How does a small protein get a grip on a surface that mixes long, charged side chains with small alanines and aromatic rings? That is the problem posed by this largely helical site on the regulatory protein RecX from Cytophagales. The structures here are computed rather than measured, and every effect on binding is likewise a prediction, drawn from how a model rates the interface.

The target sequence: MNKEALKKAANFCAYQERTHHEVKEKLMEVGVYGDDSEEIVVWLIENNYLNEERFAKVFAGSKFRQKHWGRLKIRQELKLRKLSEYCIKAGMAEINDEDYMDTLLKIIDKKAHSLKGENPMMLKQKLVRYALSKGFENDLVWQTVNEILKS

The starting design, a 92-residue minibinder: SSSGRPPTEKELEERSKILYEYRDKVLRKMERLKSKISKEKYNAVESKVQPILDKMMREALYSDEFDLPVISAKKKVNIVFESHGIDPHEDD

The two are predicted to dock like this:
Amino acid sequence: MNKEALKKAANFCAYQERTHHEVKEKLMEVGVYGDDSEEIVVWLIENNYLNEERFAKVFAGSKFRQKHWGRLKIRQELKLRKLSEYCIKAGMAEINDEDYMDTLLKIIDKKAHSLKGENPMMLKQKLVRYALSKGFENDLVWQTVNEILKS
Amino acid sequence: SSSGRPPTEKELEERSKILYEYRDKVLRKMERLKSKISKEKYNAVESKVQPILDKMMREALYSDEFDLPVISAKKKVNIVFESHGIDPHEDD
């Protein structure tokens, strides 16, 4: 096993959570391919440097709390990164349902305030479009927008 | 070393400097966290971080592959921070 490549890959993983694909790309950058690359990836997994379930949990939690992404967008991004359905389910479990609804309400309310002066029909349309673009489910978005606009 | 012989006095001094620099970096971050997070979260994080640092300080100095215990400690500390919603690099 190439010990210098191993240390570089271990540092790469230690800095932040990585996918298997990202680690393989990093190894290619330092001239490691094929079976030699797979050997290092296995070692990193066995020694807990690399864990796609943990990646999914950190990713989902971070994107929800910091970017206010809804479940549909988070799931889409995890699928694009080729994580298994098992890992995606584990990641989505980091998002508490109460927190999810509170965040949806908050971002729609804040957006409504920033759109003060819009006619009522255009306001509703813009709020729905905004929340859908963040990846929140259609039925929840419409329910929340209608609730906020009742008063 | 490749021969497995004990580190030289100069190597031990260099290793010690690296260990204390990292330990002190983590401890300074913990101190800054006292005002940013609840006492309960602080205590939970500190109880997991301190043993990691202690193990690194005990075991890395005479290790055959000095870099690996240090990298391992960095990984484990960052896992603890991330699992409690703390950005490991916020103050870098």

Round 1. The binder's His89, in the tail loop, rests against target Tyr15 and hydrogen-bonds to its backbone. What comes of changing histidine 89 to valine?

Result: The variant ranks worse and is dropped, with no reliable bound structure. Valine has neither a ring nor a polar side chain, which may be why.

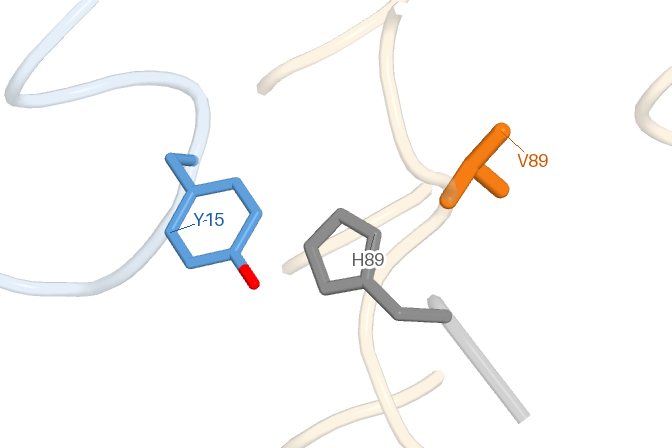
Histidine 89 to valine beside target Tyr15, with the old side chain gray, the new one orange and the target blue. Here and below, any dashes link polar atoms that lie close in one sampled model; the description keeps to bonds found in a majority of the models.

Round 2. In the same loop, Gly85 only grazes target Arg65. What does substituting glycine 85 to tyrosine do?

Result: It is expected to enhance affinity greatly, and this becomes the current lead. Tyr85 lies against Arg65 and hydrogen-bonds to both it and target Glu94, apparently using surface that glycine cannot reach.

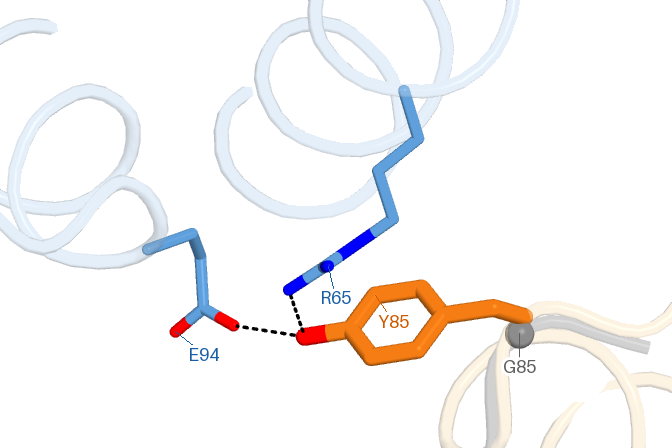
Glycine 85 to tyrosine, with target Arg65 and Glu94.

Round 3. Asp24, in the binder's first helix, has no lasting contact with RecX. Does changing aspartate 24 to asparagine matter?

Result: The design ranks far worse, cannot be placed reliably on the target, and is discarded. Interface contacts do not explain this.

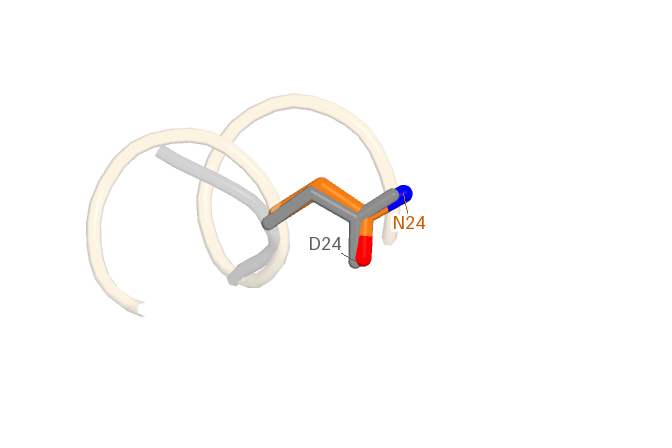
Aspartate 24 to asparagine, with no target residue close enough to draw.

Round 4. The binder's loop residue Glu65 forms salt bridges with target Lys3 and Lys7, while Tyr85 engages target Arg65 and Glu94. How does glutamate 65 to aspartate fare alongside tyrosine 85 to tryptophan?

Result: The pair ranks far better, and both are kept. Asp65 sits against Lys7 and retains that salt bridge, while Trp85 covers target Gly61 and Arg65. The shorter acid or the broader ring could be responsible.

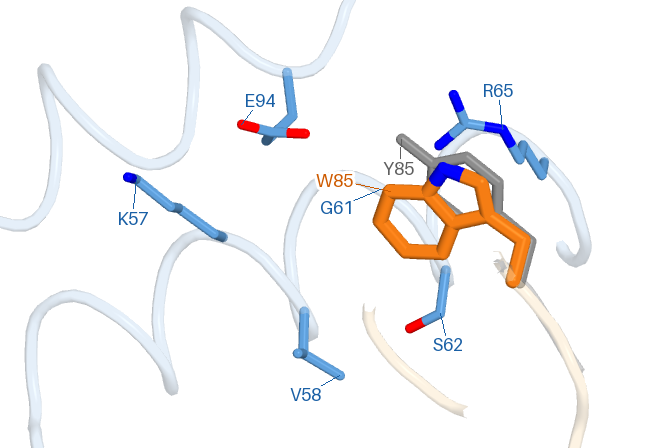
Tyrosine 85 to tryptophan, near target Gly61, Arg65 and Glu94.

Round 5. On the binder's third helix, Leu68 touches target Lys7, and Ile71 nestles against target Ala10, Asn11 and Tyr49. What follows from leucine 68 to glutamine plus isoleucine 71 to valine?

Result: Together they are expected to reduce affinity sharply, and the current lead stands. No dependable complex emerges. Both remove nonpolar surface, a plausible cause, but their effects cannot be separated.

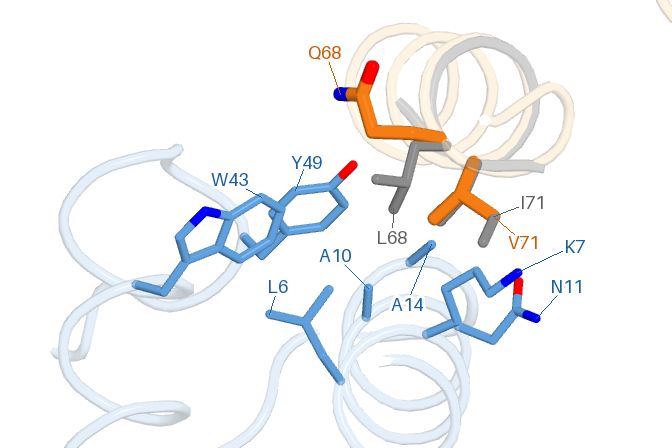
Leucine 68 to glutamine and isoleucine 71 to valine, overlaid on the earlier pose near target Lys7, Ala10, Asn11 and Tyr49.

Round 6. Further along that helix, Lys75 touches target Ala14 and Tyr49, bonds to the Cys13 and Tyr49 backbones, and pairs with Glu17 near the like-charged Arg54. Binder Glu82 meets target Val58, close to Glu17. What about lysine 75 to arginine with glutamate 82 to aspartate?

Result: Though both charges are preserved, the variant ranks far worse and is dropped. Asp82 keeps the same neighbours, but Arg75 bonds to the backbone of target Asn48 instead, and binder Ile71 and Ser72 lose hold of Tyr49. The bulkier arginine may shift the helix, although neither substitution is tested alone.

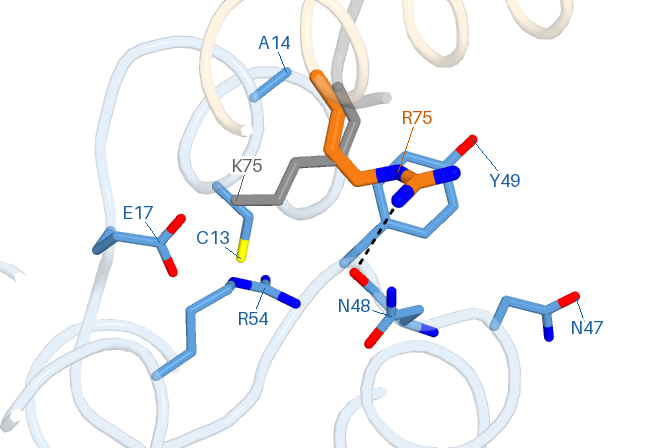
Lysine 75 to arginine, near target Ala14, Glu17, Asn48 and Tyr49.

Round 7. Binder Glu82 still sits by target Val58 and Glu17, and Trp85 lies on target Gly61 and Arg65. Where do glutamate 82 to asparagine and tryptophan 85 to tyrosine leave the design?

Result: It ranks about the same, so neither is adopted. Asn82 keeps the Val58 contact, while Tyr85 touches target Gly61, Ser62 and Arg65 and bonds to Glu94. Either ring seems to suit this patch, unless opposing effects cancel.

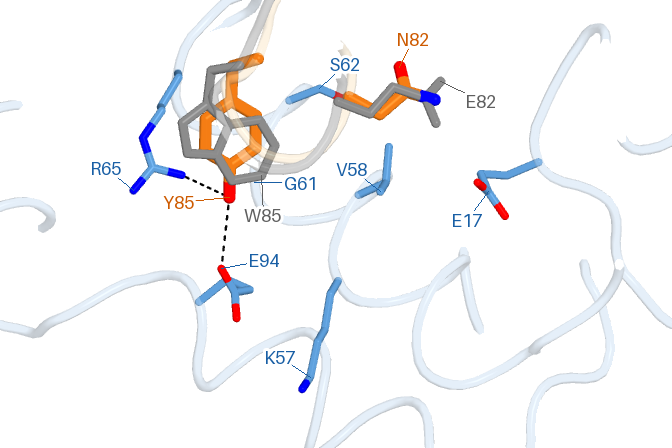
Glutamate 82 to asparagine and tryptophan 85 to tyrosine, near target Glu17, Val58, Arg65 and Glu94.

Round 8. Asn43, in the binder's second helix, makes no consistent target contact. What is the effect of asparagine 43 to aspartate?

Result: Predicted affinity is essentially unchanged, and the current lead stays. The added charge also remains clear of the interface.

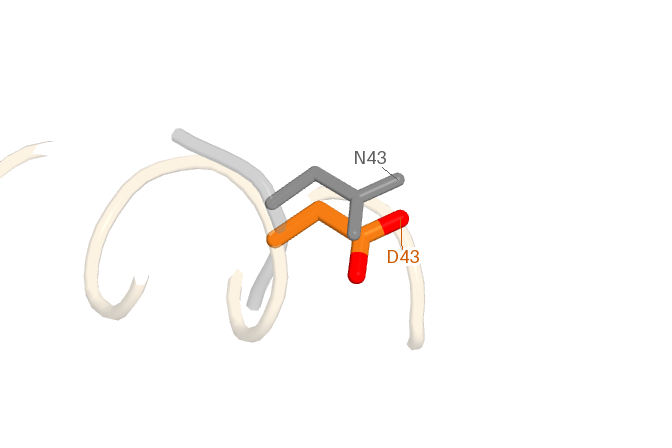
Asparagine 43 to aspartate, with no target residue in range.

Round 9. Leu19, in the binder's first helix, also lacks a steady partner on RecX. Does leucine 19 to methionine make a difference?

Result: The ranking hardly moves, and leucine stays. Methionine is similarly hydrophobic and finds no partner either.

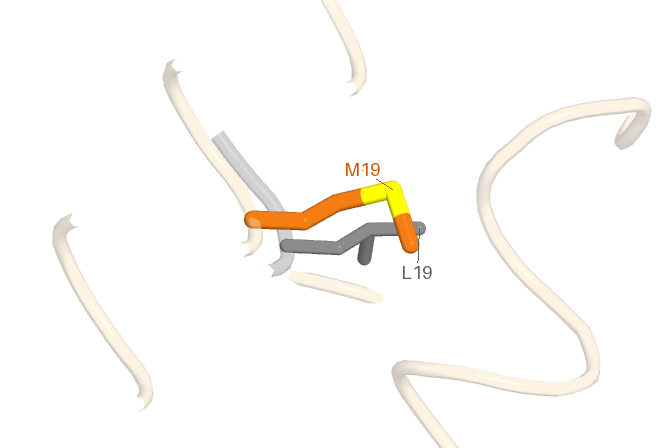
Leucine 19 to methionine, with no target residue nearby.

Round 10. On the binder's third helix, Lys76 has no regular target contact, while Glu82 touches target Val58 near the negative Glu17. What happens with lysine 76 to glutamate and glutamate 82 to asparagine?

Result: The combination is expected to enhance affinity and joins the current lead. Glu76 brushes target Asn48, and Asn82 holds Val58 without the charge conflict. Binder Lys75 leaves target Cys13, Glu17 and Arg54 for Asn48 and the Asn47 backbone. Reduced repulsion may help, but Asn82 brings no net gain in round 7, so it cannot take sole credit.

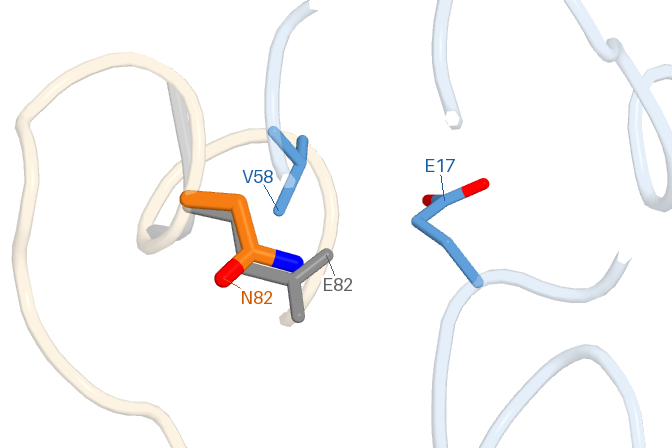
Glutamate 82 to asparagine, with target Glu17 and Val58.

Round 11. Binder Trp85 now spans target Val58, Gly61, Arg65 and Glu94. How does tryptophan 85 to lysine compare?

Result: The two rank about equally, and tryptophan is retained. Lys85 leans on Arg65 alone. Tyrosine, tryptophan and lysine all reach that residue, suggesting that reach matters more than a ring.

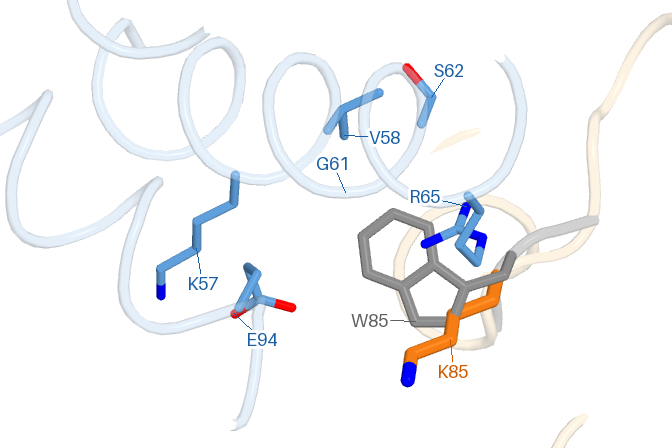
Tryptophan 85 to lysine, near target Val58, Gly61, Arg65 and Glu94.

Round 12. Binder Ile71 fits among target Lys7, Ala10, Asn11 and Tyr49, and its neighbour Ser72 bonds to Tyr49 through its own backbone. What do isoleucine 71 to histidine and serine 72 to tyrosine bring?

Result: The design ranks far worse and is set aside. Tyr72 keeps the backbone bond and adds packing against Tyr49, but His71 touches only Ala10 and Asn11. A polar ring may fit isoleucine's space poorly, though Tyr72 could share the blame.

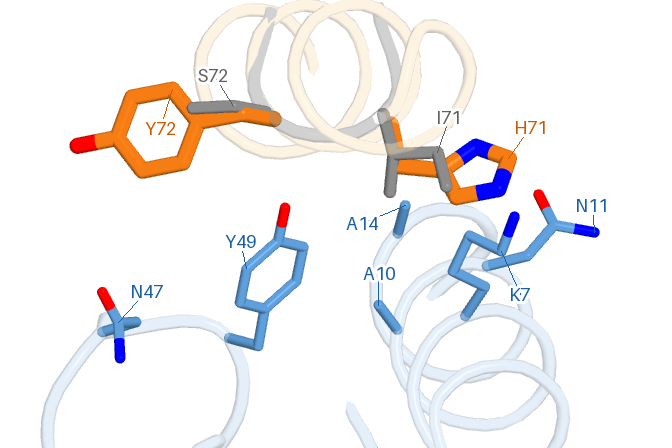
Isoleucine 71 to histidine and serine 72 to tyrosine, near target Ala10, Asn11 and Tyr49.

Round 13. Binder Lys75 runs along target Ala14, Asn48 and Tyr49 and bonds to the Asn47 backbone, while binder His89 holds target Tyr15. What if we change lysine 75 to tyrosine and histidine 89 to phenylalanine?

Result: This is expected to reduce affinity greatly, and neither is kept. The binding position becomes uncertain. Crowding at 75 or the loss of histidine's hydrogen bond could contribute.

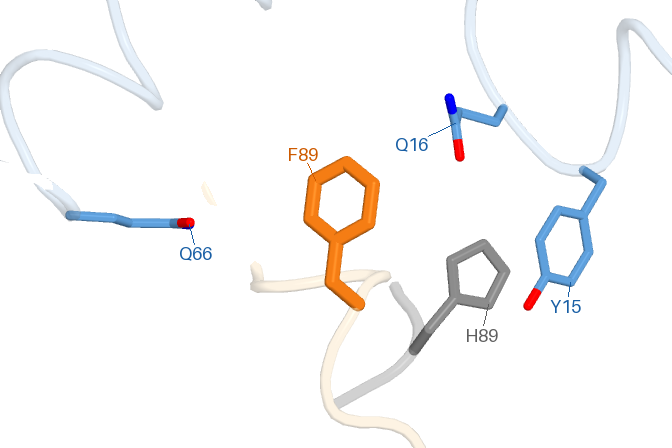
Histidine 89 to phenylalanine, overlaid on the earlier pose near target Tyr15, Gln16 and Gln66.

Round 14. With binder Ile71 set among target Lys7, Ala10, Asn11 and Tyr49, what does isoleucine 71 to tryptophan do?

Result: It ranks far worse and is rejected. Trp71 gains a hydrogen bond to Asn11 but loses Tyr49, and binder Leu68 comes off Lys7. The ring is probably too large to seat in the same way.

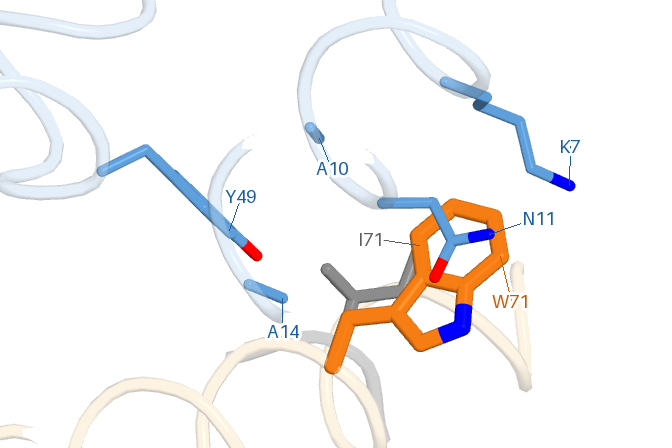
Isoleucine 71 to tryptophan, near target Lys7, Ala10, Asn11 and Tyr49.

Round 15. Starting from those same isoleucine contacts, how does isoleucine 71 to alanine fare?

Result: It is expected to reduce affinity, so isoleucine remains. Ala71 only skims target Ala10, Asn11, Ala14 and Tyr49, and binder Asp67 loses its salt bridge to Lys7. A methyl group seems too small to fill the space.

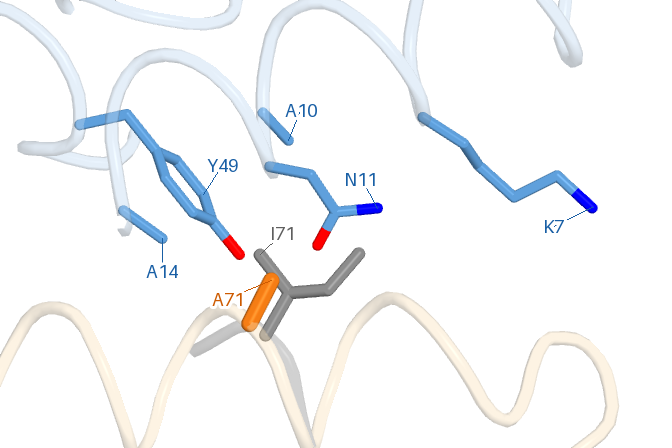
Isoleucine 71 to alanine, near target Ala10, Asn11, Ala14 and Tyr49.

Round 16. In the current lead, Asp65 pairs with target Lys3 and Lys7, and Lys75 contacts target Ala14, Asn47, Asn48 and Tyr49. What follows from aspartate 65 to asparagine with lysine 75 to asparagine?

Result: The variant ranks about the same and is not adopted. Asn65 loses the salt bridges, while Asn75 still touches Ala14 and Tyr49 and bonds to the Asn48 backbone. These charges appear dispensable, at least when removed together.

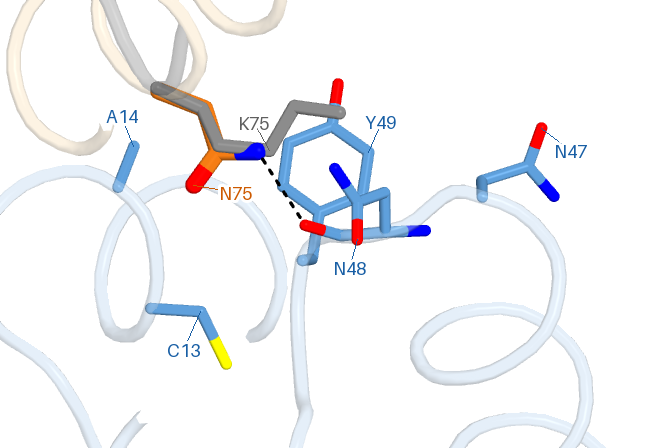
Lysine 75 to asparagine, near target Ala14, Asn48 and Tyr49.

The best design overall comes from round 10: SSSGRPPTEKELEERSKILYEYRDKVLRKMERLKSKISKEKYNAVESKVQPILDKMMREALYSDDFDLPVISAKKEVNIVFNSHWIDPHEDD

It carries glutamate 65 to aspartate, lysine 76 to glutamate, glutamate 82 to asparagine and glycine 85 to tryptophan. It ranks far better than the start, with a confidently predicted interface.

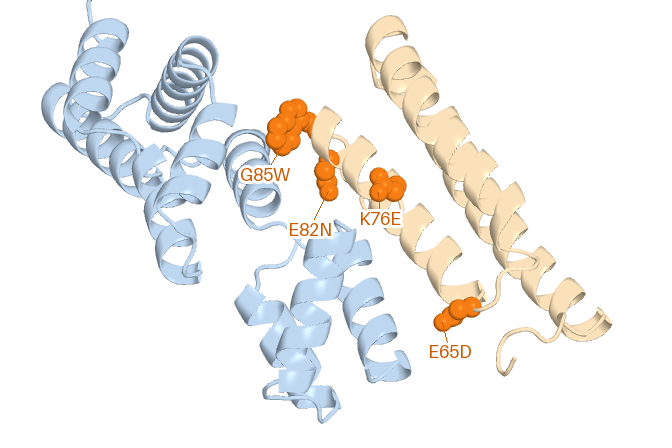
The final complex, with the target pale blue, the binder pale orange and side chains that differ from the start as orange spheres.

So what does RecX want from a binder? The predictions favor an interface built on the binder's third helix and its flanking loops. At 71 they favor a medium-sized hydrophobic side chain, with isoleucine outranking both alanine and tryptophan. At 85 they favor one long enough to lie against target Arg65, and at 89 histidine, which can both pack and hydrogen-bond at target Tyr15.

Binder position 75 appears to suit a slim polar residue, lysine or asparagine, against target Ala14 and Tyr49. Asp65 and Asp67 face the target's lysines, though the charge at 65 may be optional, and Glu76 with a neutral Asn82 is favored as a pair. The predictions argue against replacing binder Asp24, despite its distance from the target, and, on evidence from paired substitutions only, against bulk at 75 or less nonpolar surface across 68 and 71.